The starting design was an 80-residue minibinder that lay against cobalt-precorrin-5A hydrolase through its second, third and fourth helices and the loop joining the last two.

Target sequence: MTDVSTAPTLVVGLGCQRGCPVSTLLALLDQALAAHQIARHEIKALASIDLKRDEPALVELAQQLGLELMYFTSEQLAAYESQLSHQSQIAFERTGCYGVAESAALALAEQLAQGPAKLLIPRQKYAQATLALAGAA

Starting binder: QDFYDRLLDYLLRRARSSYARRLALNMRRNYRRYLRALNGEGEEEFEELERRYREENFEAEDITFEESFRYQLRQLLRQQ

Predicted starting complex, target first:
Amino acid sequence: MTDVSTAPTLVVGLGCQRGCPVSTLLALLDQALAAHQIARHEIKALASIDLKRDEPALVELAQQLGLELMYFTSEQLAAYESQLSHQSQIAFERTGCYGVAESAALALAEQLAQGPAKLLIPRQKYAQATLALAGAA
Amino acid sequence: QDFYDRLLDYLLRRARSSYARRLALNMRRNYRRYLRALNGEGEEEFEELERRYREENFEAEDITFEESFRYQLRQLLRQQ
């Protein structure tokens, strides 16, 4: 088998409840990456919904990892409905998109790579936090 | 007819995308349920639904009905 010559652009999408500790986000991230044999340094950026723009733990996580944090509107995230592992009607009723972590990851991966993205780690939940990972070639 | 109910009816009629239409329909249904509860009709149903939304929406569980409504209305107005 020949090796792949081009590494994908990997990005993490995040959701959280108000007041979620940064330690919870970091624990969830490390657990998800370890389960999929991905190193932290392979991650290009973080994403979430603009509803969470003022949540300090997301900003703190980005700062600790030295990564940019990008926010998307609910309309931008809703465009990824058909690519989600599960479309949550409850999420739509409260946010206007069907799943924050997965759609944020897909949106950012597609934006950075300027090409189609693929969900590589479906939504993971731990305590007050959710996480997903997407890649694009 | 309540001001926001009239506004949501107007925005629904003027929706230019399937997303805007779905959002307006969702908001109108939820707002009418909220209005009924304010008038003493279906208060228990409204409170149970709000509890379920908080418990089942892990990514935005702690936002109130009013915060969610304001956010979504802002998104819907951008579509116009």

None of these binders was made or assayed; all structures and binding effects are predictions. Target residues are labelled as such, and all others belong to the binder.

On helix 2, Tyr19 rested against target Ala78 and Phe92, and Arg22 paired with target Glu81. Helix 3 covered target Ile90 and Arg94, while the loop reached target Gln17, Arg18 and Thr130. Helix 4 placed Tyr71 against target Asp50, Leu51 and Ser74. Each trial modified the best design so far, the incumbent, and was compared with it.

Trial 1, Phe58Leu + Glu59Asp + Phe65Tyr, was predicted to be neutral and was not kept. Leu58 lost the packing against target Lys125, but Asp59 preserved the hydrogen bonds to target Thr130 and the backbone of target Val100 and Ala101, which may explain the tolerance. Position 65 remained peripheral.

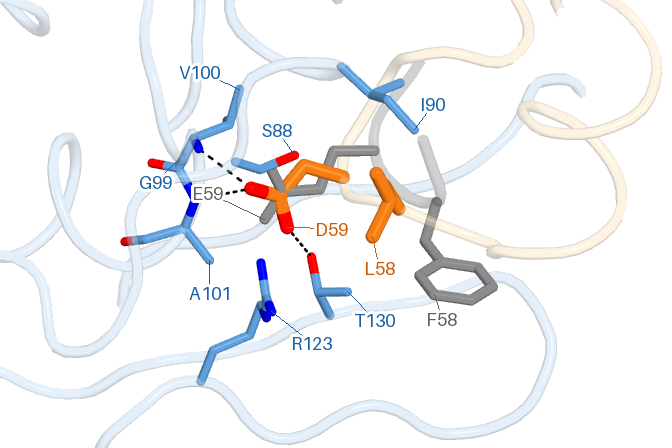
Glu59Asp and Phe58Leu are shown near target Val100, Ala101 and Thr130, with old side chains gray, new ones orange and target residues blue. Each close-up shows one of several predicted models, with close polar atoms joined by dashes; a bond that most other predictions lack is treated as absent in the text.

In trial 2, Tyr53Glu + Glu59Met also gave a neutral prediction, leaving the incumbent unchanged. Glu53 exchanged a hydrogen bond to target Glu93 for a salt bridge with target Arg94. Met59 gave up glutamate's hydrogen bonds but packed against target Cys16, Gln17 and Lys125, so gains and losses may have balanced.

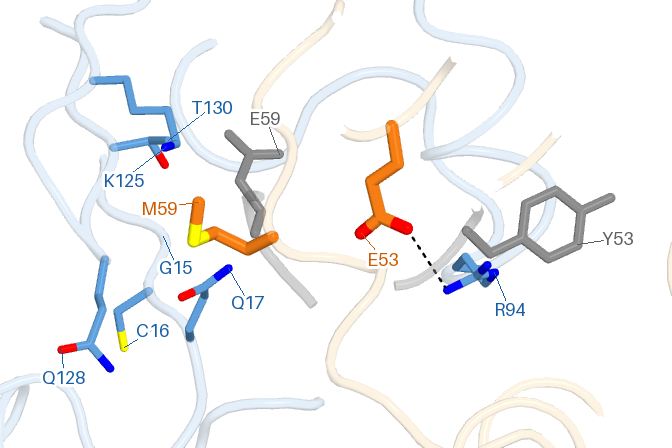
Glu59Met and Tyr53Glu are shown with target Gln17, Arg94, Lys125 and Thr130.

Ile63Asp + Ser68Asp + Gln75Leu, in trial 3, was predicted to be strongly deleterious. Asp63 and Asp68 formed salt bridges with target Arg18 and Arg94, respectively, and Leu75 met target Ser74. However, Tyr19 lost its hydrogen bond to that serine, and Asp62 lost its bond to the backbone of target Arg18. The new ion pairs may not have repaid the cost of stripping water from the carboxylates.

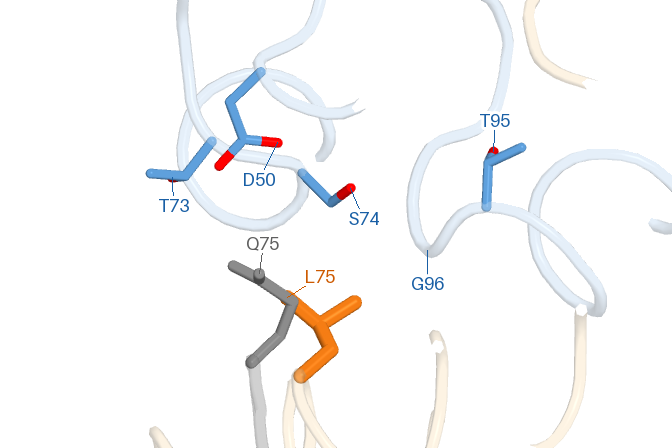
Gln75Leu is shown beside target Asp50, Thr73 and Ser74.

Trial 4 combined Tyr53Gln + Ala60Ser + Ser68Glu, and the prediction was strongly deleterious. Gln53 kept a hydrogen bond to target Glu93, and Ser60 and Glu68 both engaged target Arg94, while Glu59 lost a bond to the backbone of target Val100. These contacts hardly explained so large a loss, although an acid at position 68 was shared with trial 3.

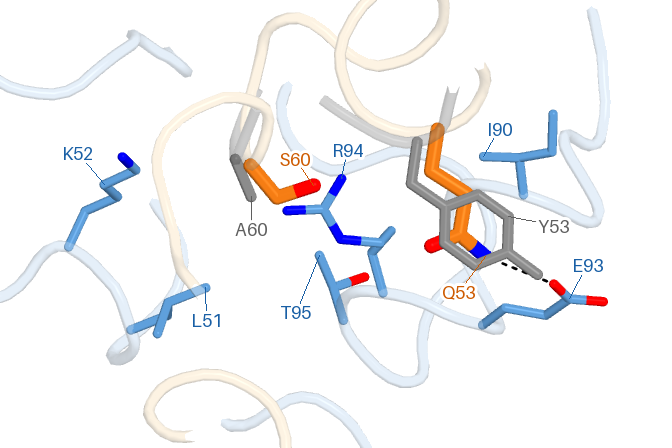
Tyr53Gln and Ala60Ser are shown with target Ile90, Glu93 and Arg94.

Trial 5, Tyr19Trp + Glu61Ser + Ile63Tyr, was predicted to be beneficial and became the incumbent. Trp19 packed against target Ser74, Glu75, Ala78 and Phe92 and retained the hydrogen bond to the backbone of target Gly96. Tyr63 lay against target Arg18 and Leu51, which isoleucine had only grazed, and Ser61 still bonded to target Gln17. The larger rings plausibly covered these surfaces better, but no substitution was tested alone.

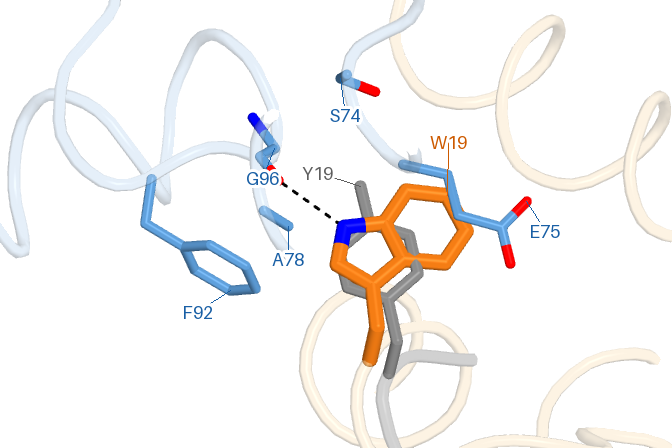
Tyr19Trp is shown among target Ser74, Glu75, Ala78, Phe92 and Gly96.

For trial 6, Trp19Asn + Arg22Leu + Asn26Lys, the predicted effect was strongly deleterious. Asn19 scarcely reached the surface the indole had covered, and Leu22 could keep neither the salt bridge to target Glu81 nor the hydrogen bond to target Tyr98. A new salt bridge from Lys26 to target Glu93 apparently did not compensate.

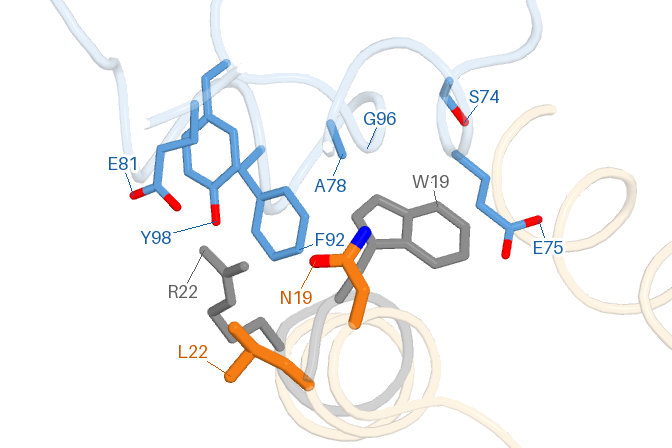
Trp19Asn and Arg22Leu are shown with target Ala78, Glu81, Phe92 and Tyr98.

Trial 7 introduced Asp5Glu + Asp62Gly, which was predicted to be neutral and was set aside. Position 5 had no lasting target contact. Gly62 lost the salt bridge to target Arg18 but still bonded to it through its own backbone, suggesting that the acidic side chain was dispensable.

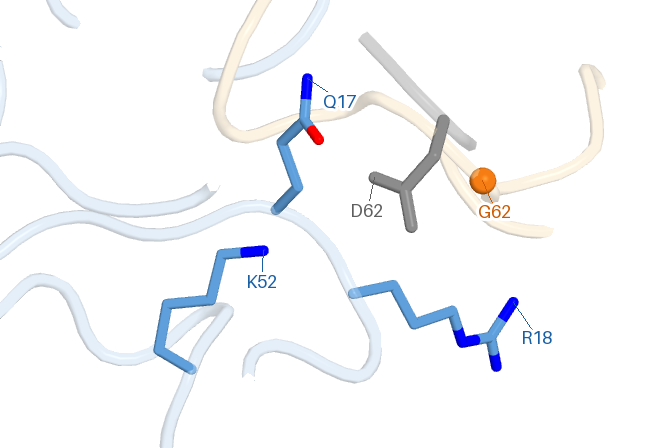
Asp62Gly is shown near target Gln17, Arg18 and Lys52.

Arg29Ala + Phe58Tyr + Tyr71Trp was predicted to be deleterious in trial 8. Tyr58 gained packing and a hydrogen bond to the backbone of target Ala127. However, Ala29 lost the salt bridge to target Glu93, Trp71 lost the hydrogen bond to target Asp50, and Gln75 no longer bonded to target Asp50 or Ser74. The bulkier ring at position 71 may have disturbed this polar network.

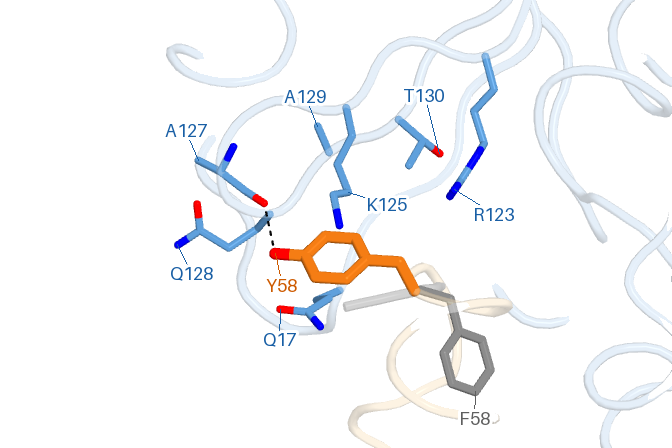
Phe58Tyr is shown with target Gln17, Lys125, Ala127 and Gln128.

In trial 9, Glu67Trp + Gln75Ser had a deleterious predicted effect. Trp67 traded a salt bridge with target Arg18 for packing against target Leu51. Ser75 still bonded to target Ser74 but, probably being too short, missed that residue's backbone and target Asp50. Either loss could have been responsible.

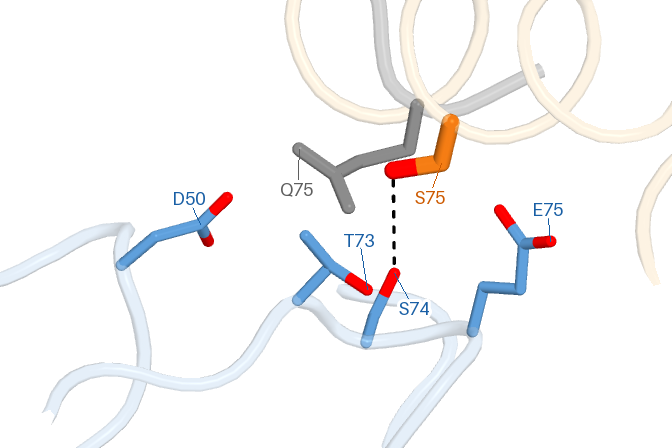
Gln75Ser is shown beside target Asp50 and Ser74.

Trial 10, Phe58Ile + Gln75Tyr, was predicted to be strongly deleterious. Position 58 made only glancing contact before and after. Tyr75 kept a hydrogen bond to target Asp50 but left target Ser74 for target Thr73, which Arg78 ceased to touch. A rigid ring seemed unable to bridge the polar groups as glutamine's flexible amide had.

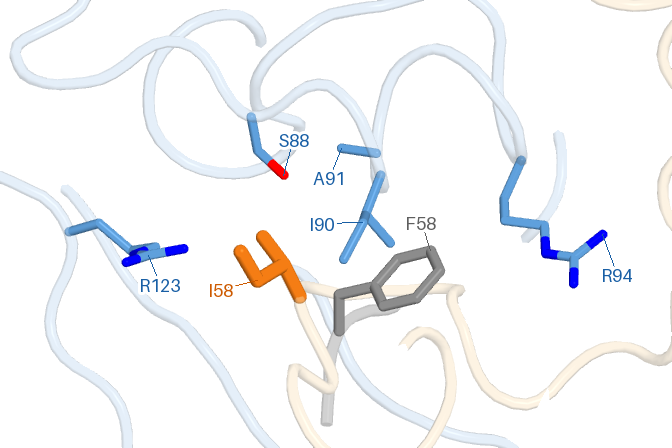
Phe58Ile is shown with target Ile90, Arg94 and Arg123.

With Trp19Leu + Gln75Lys in trial 11, the prediction was again strongly deleterious. Leu19 retained much of the packing but had no side-chain donor for the backbone of target Gly96. Lys75 paired with target Asp50 while abandoning target Ser74. Hydrophobicity and complementary charge were apparently poor replacements for these hydrogen bonds.

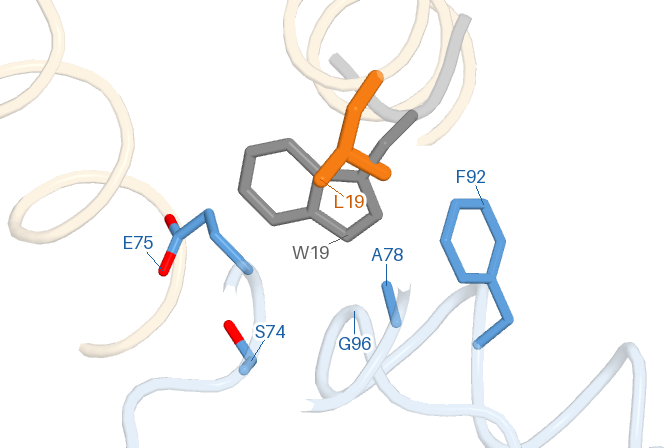
Trp19Leu is shown with target Ala78, Phe92 and Gly96.

Trial 12 tested Glu59Asp + Ala60Gly + Phe65Trp, a combination predicted to be deleterious. Asp59 gained a salt bridge with target Arg123 but lost hydrogen bonds to target Lys52 and Thr130, and Gln75 lost its bond to target Asp50. Gly60 and Trp65 only brushed the target. Because Glu59Asp had been tolerated in trial 1, a loop loosened by glycine was one possible cause.

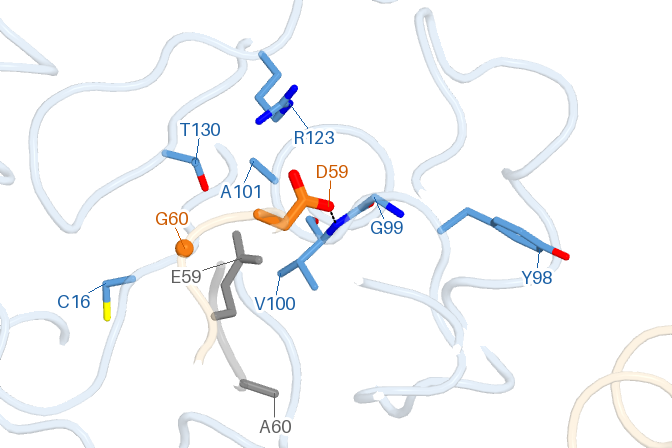
Glu59Asp and Ala60Gly are shown near target Val100, Arg123 and Thr130, with the old binder superposed on the new pose.

Tyr53Met + Phe58Ile, in trial 13, was predicted to be neutral, and the incumbent stood. Met53 lost the hydrogen bond to target Glu93 but still covered target Ile90 and Arg94, while Ile58 settled against target Gln17, Lys125, Gln128 and Thr130. Tolerance of Ile58 here pointed to Gln75Tyr as the likelier problem in trial 10.

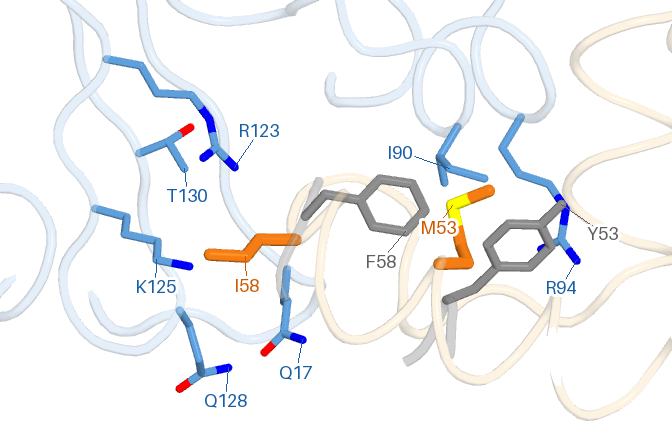
Phe58Ile and Tyr53Met are shown with target Gln17, Ile90, Arg94 and Lys125.

In trial 14, Leu23Pro + Glu50Gln + Glu59Asp was predicted to be strongly deleterious. Pro23 largely withdrew from target Phe92, and Trp19 lost its hold on target Ser74 and Gly96, consistent with proline distorting helix 2. Gln50 reduced the salt bridge with target Arg94 to a hydrogen bond, whereas Asp59 kept glutamate's contacts.

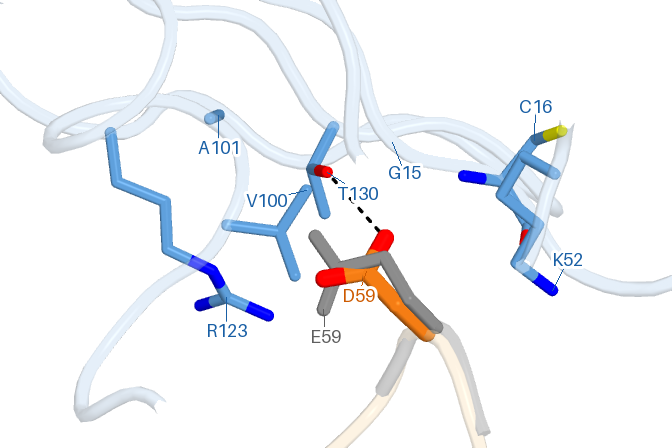
Glu59Asp is shown among target Gly15, Cys16, Lys52 and Thr130.

Trial 15, Leu23Trp + Tyr63Phe, gave a deleterious prediction. Trp23 spread beyond target Phe92, adding packing and hydrogen bonds to the target backbone. Phe63 kept tyrosine's packing, but its backbone no longer bonded to target Arg94. The contacts, richer overall, did not readily explain the result.

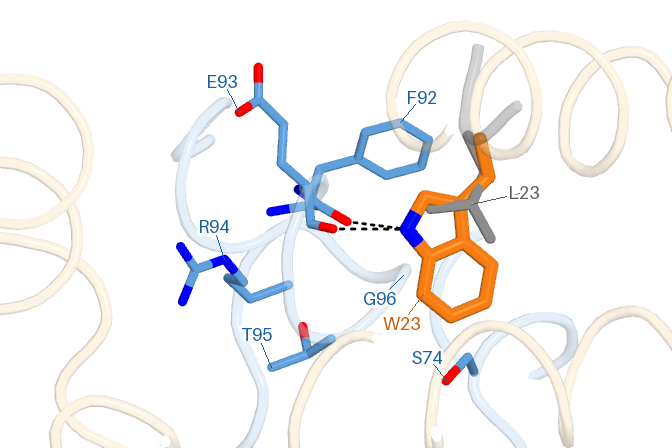
Leu23Trp is shown with target Ser74, Phe92, Glu93 and Gly96.

Asn57Ser + Asp62Gly, in trial 16, was predicted to be beneficial and was carried forward. Ser57 nestled against target Ile90 and Arg94, where asparagine had made no steady contact, and Gly62 again kept only its backbone bond to target Arg18. Since Asp62Gly had been part of a neutral pair in trial 7, Ser57 probably contributed, alone or together with the glycine.

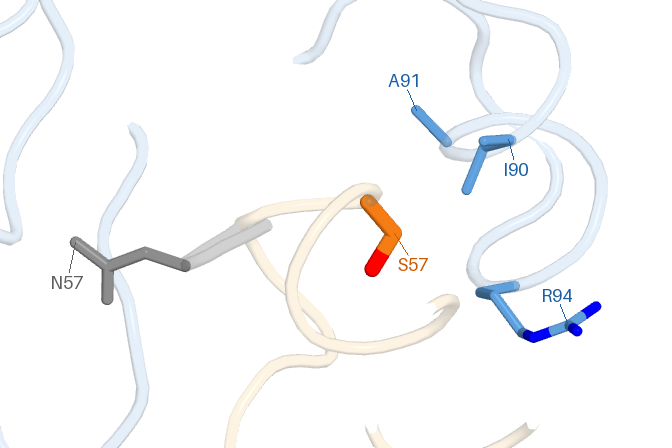
Asn57Ser is shown near target Ile90, Ala91 and Arg94, with the old binder superposed on the new pose.

The best design overall carried Tyr19Trp + Asn57Ser + Glu61Ser + Asp62Gly + Ile63Tyr. It was predicted to be far better than the starting design, and its interface was modelled with confidence.

Final binder: QDFYDRLLDYLLRRARSSWARRLALNMRRNYRRYLRALNGEGEEEFEELERRYREESFEASGYTFEESFRYQLRQLLRQQ

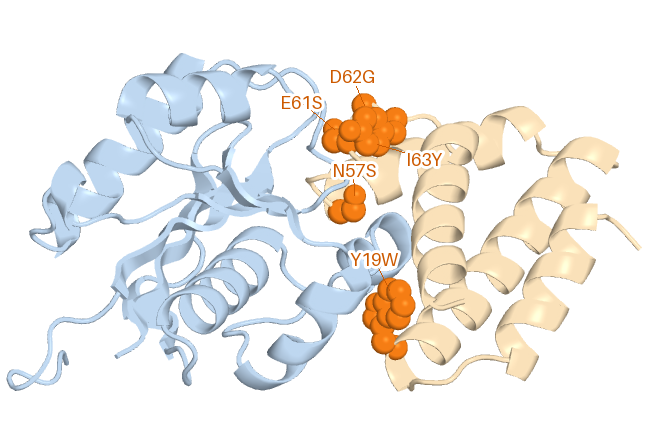
The final complex is shown with the target pale blue, the binder pale orange and the side chains that differ from the start as orange spheres.

Although substitutions were always assessed in groups, the predictions favored anchors on helices 2 and 4. On helix 2, they favored a large aromatic hydrogen-bond donor at position 19, covering target Ala78 and Phe92 and reaching the backbone of target Gly96, supported by Arg22 at target Glu81 and Leu23 at target Phe92. On helix 4, they favored Tyr71 and Gln75, uncharged hydrogen-bonding partners for target Asp50 and Ser74. Between these anchors, the preferred design had a small Ser57 against target Ile90, Tyr63 over target Arg18 and Leu51, and Glu50 and Glu67 paired with target Arg94 and Arg18, respectively. Positions 53, 58, 59 and 62 tolerated some variation. The predictions disfavored combinations with smaller residues at 19, proline or tryptophan at 23, acids at 68 or any tested replacement of Gln75, even when these added salt bridges or packing.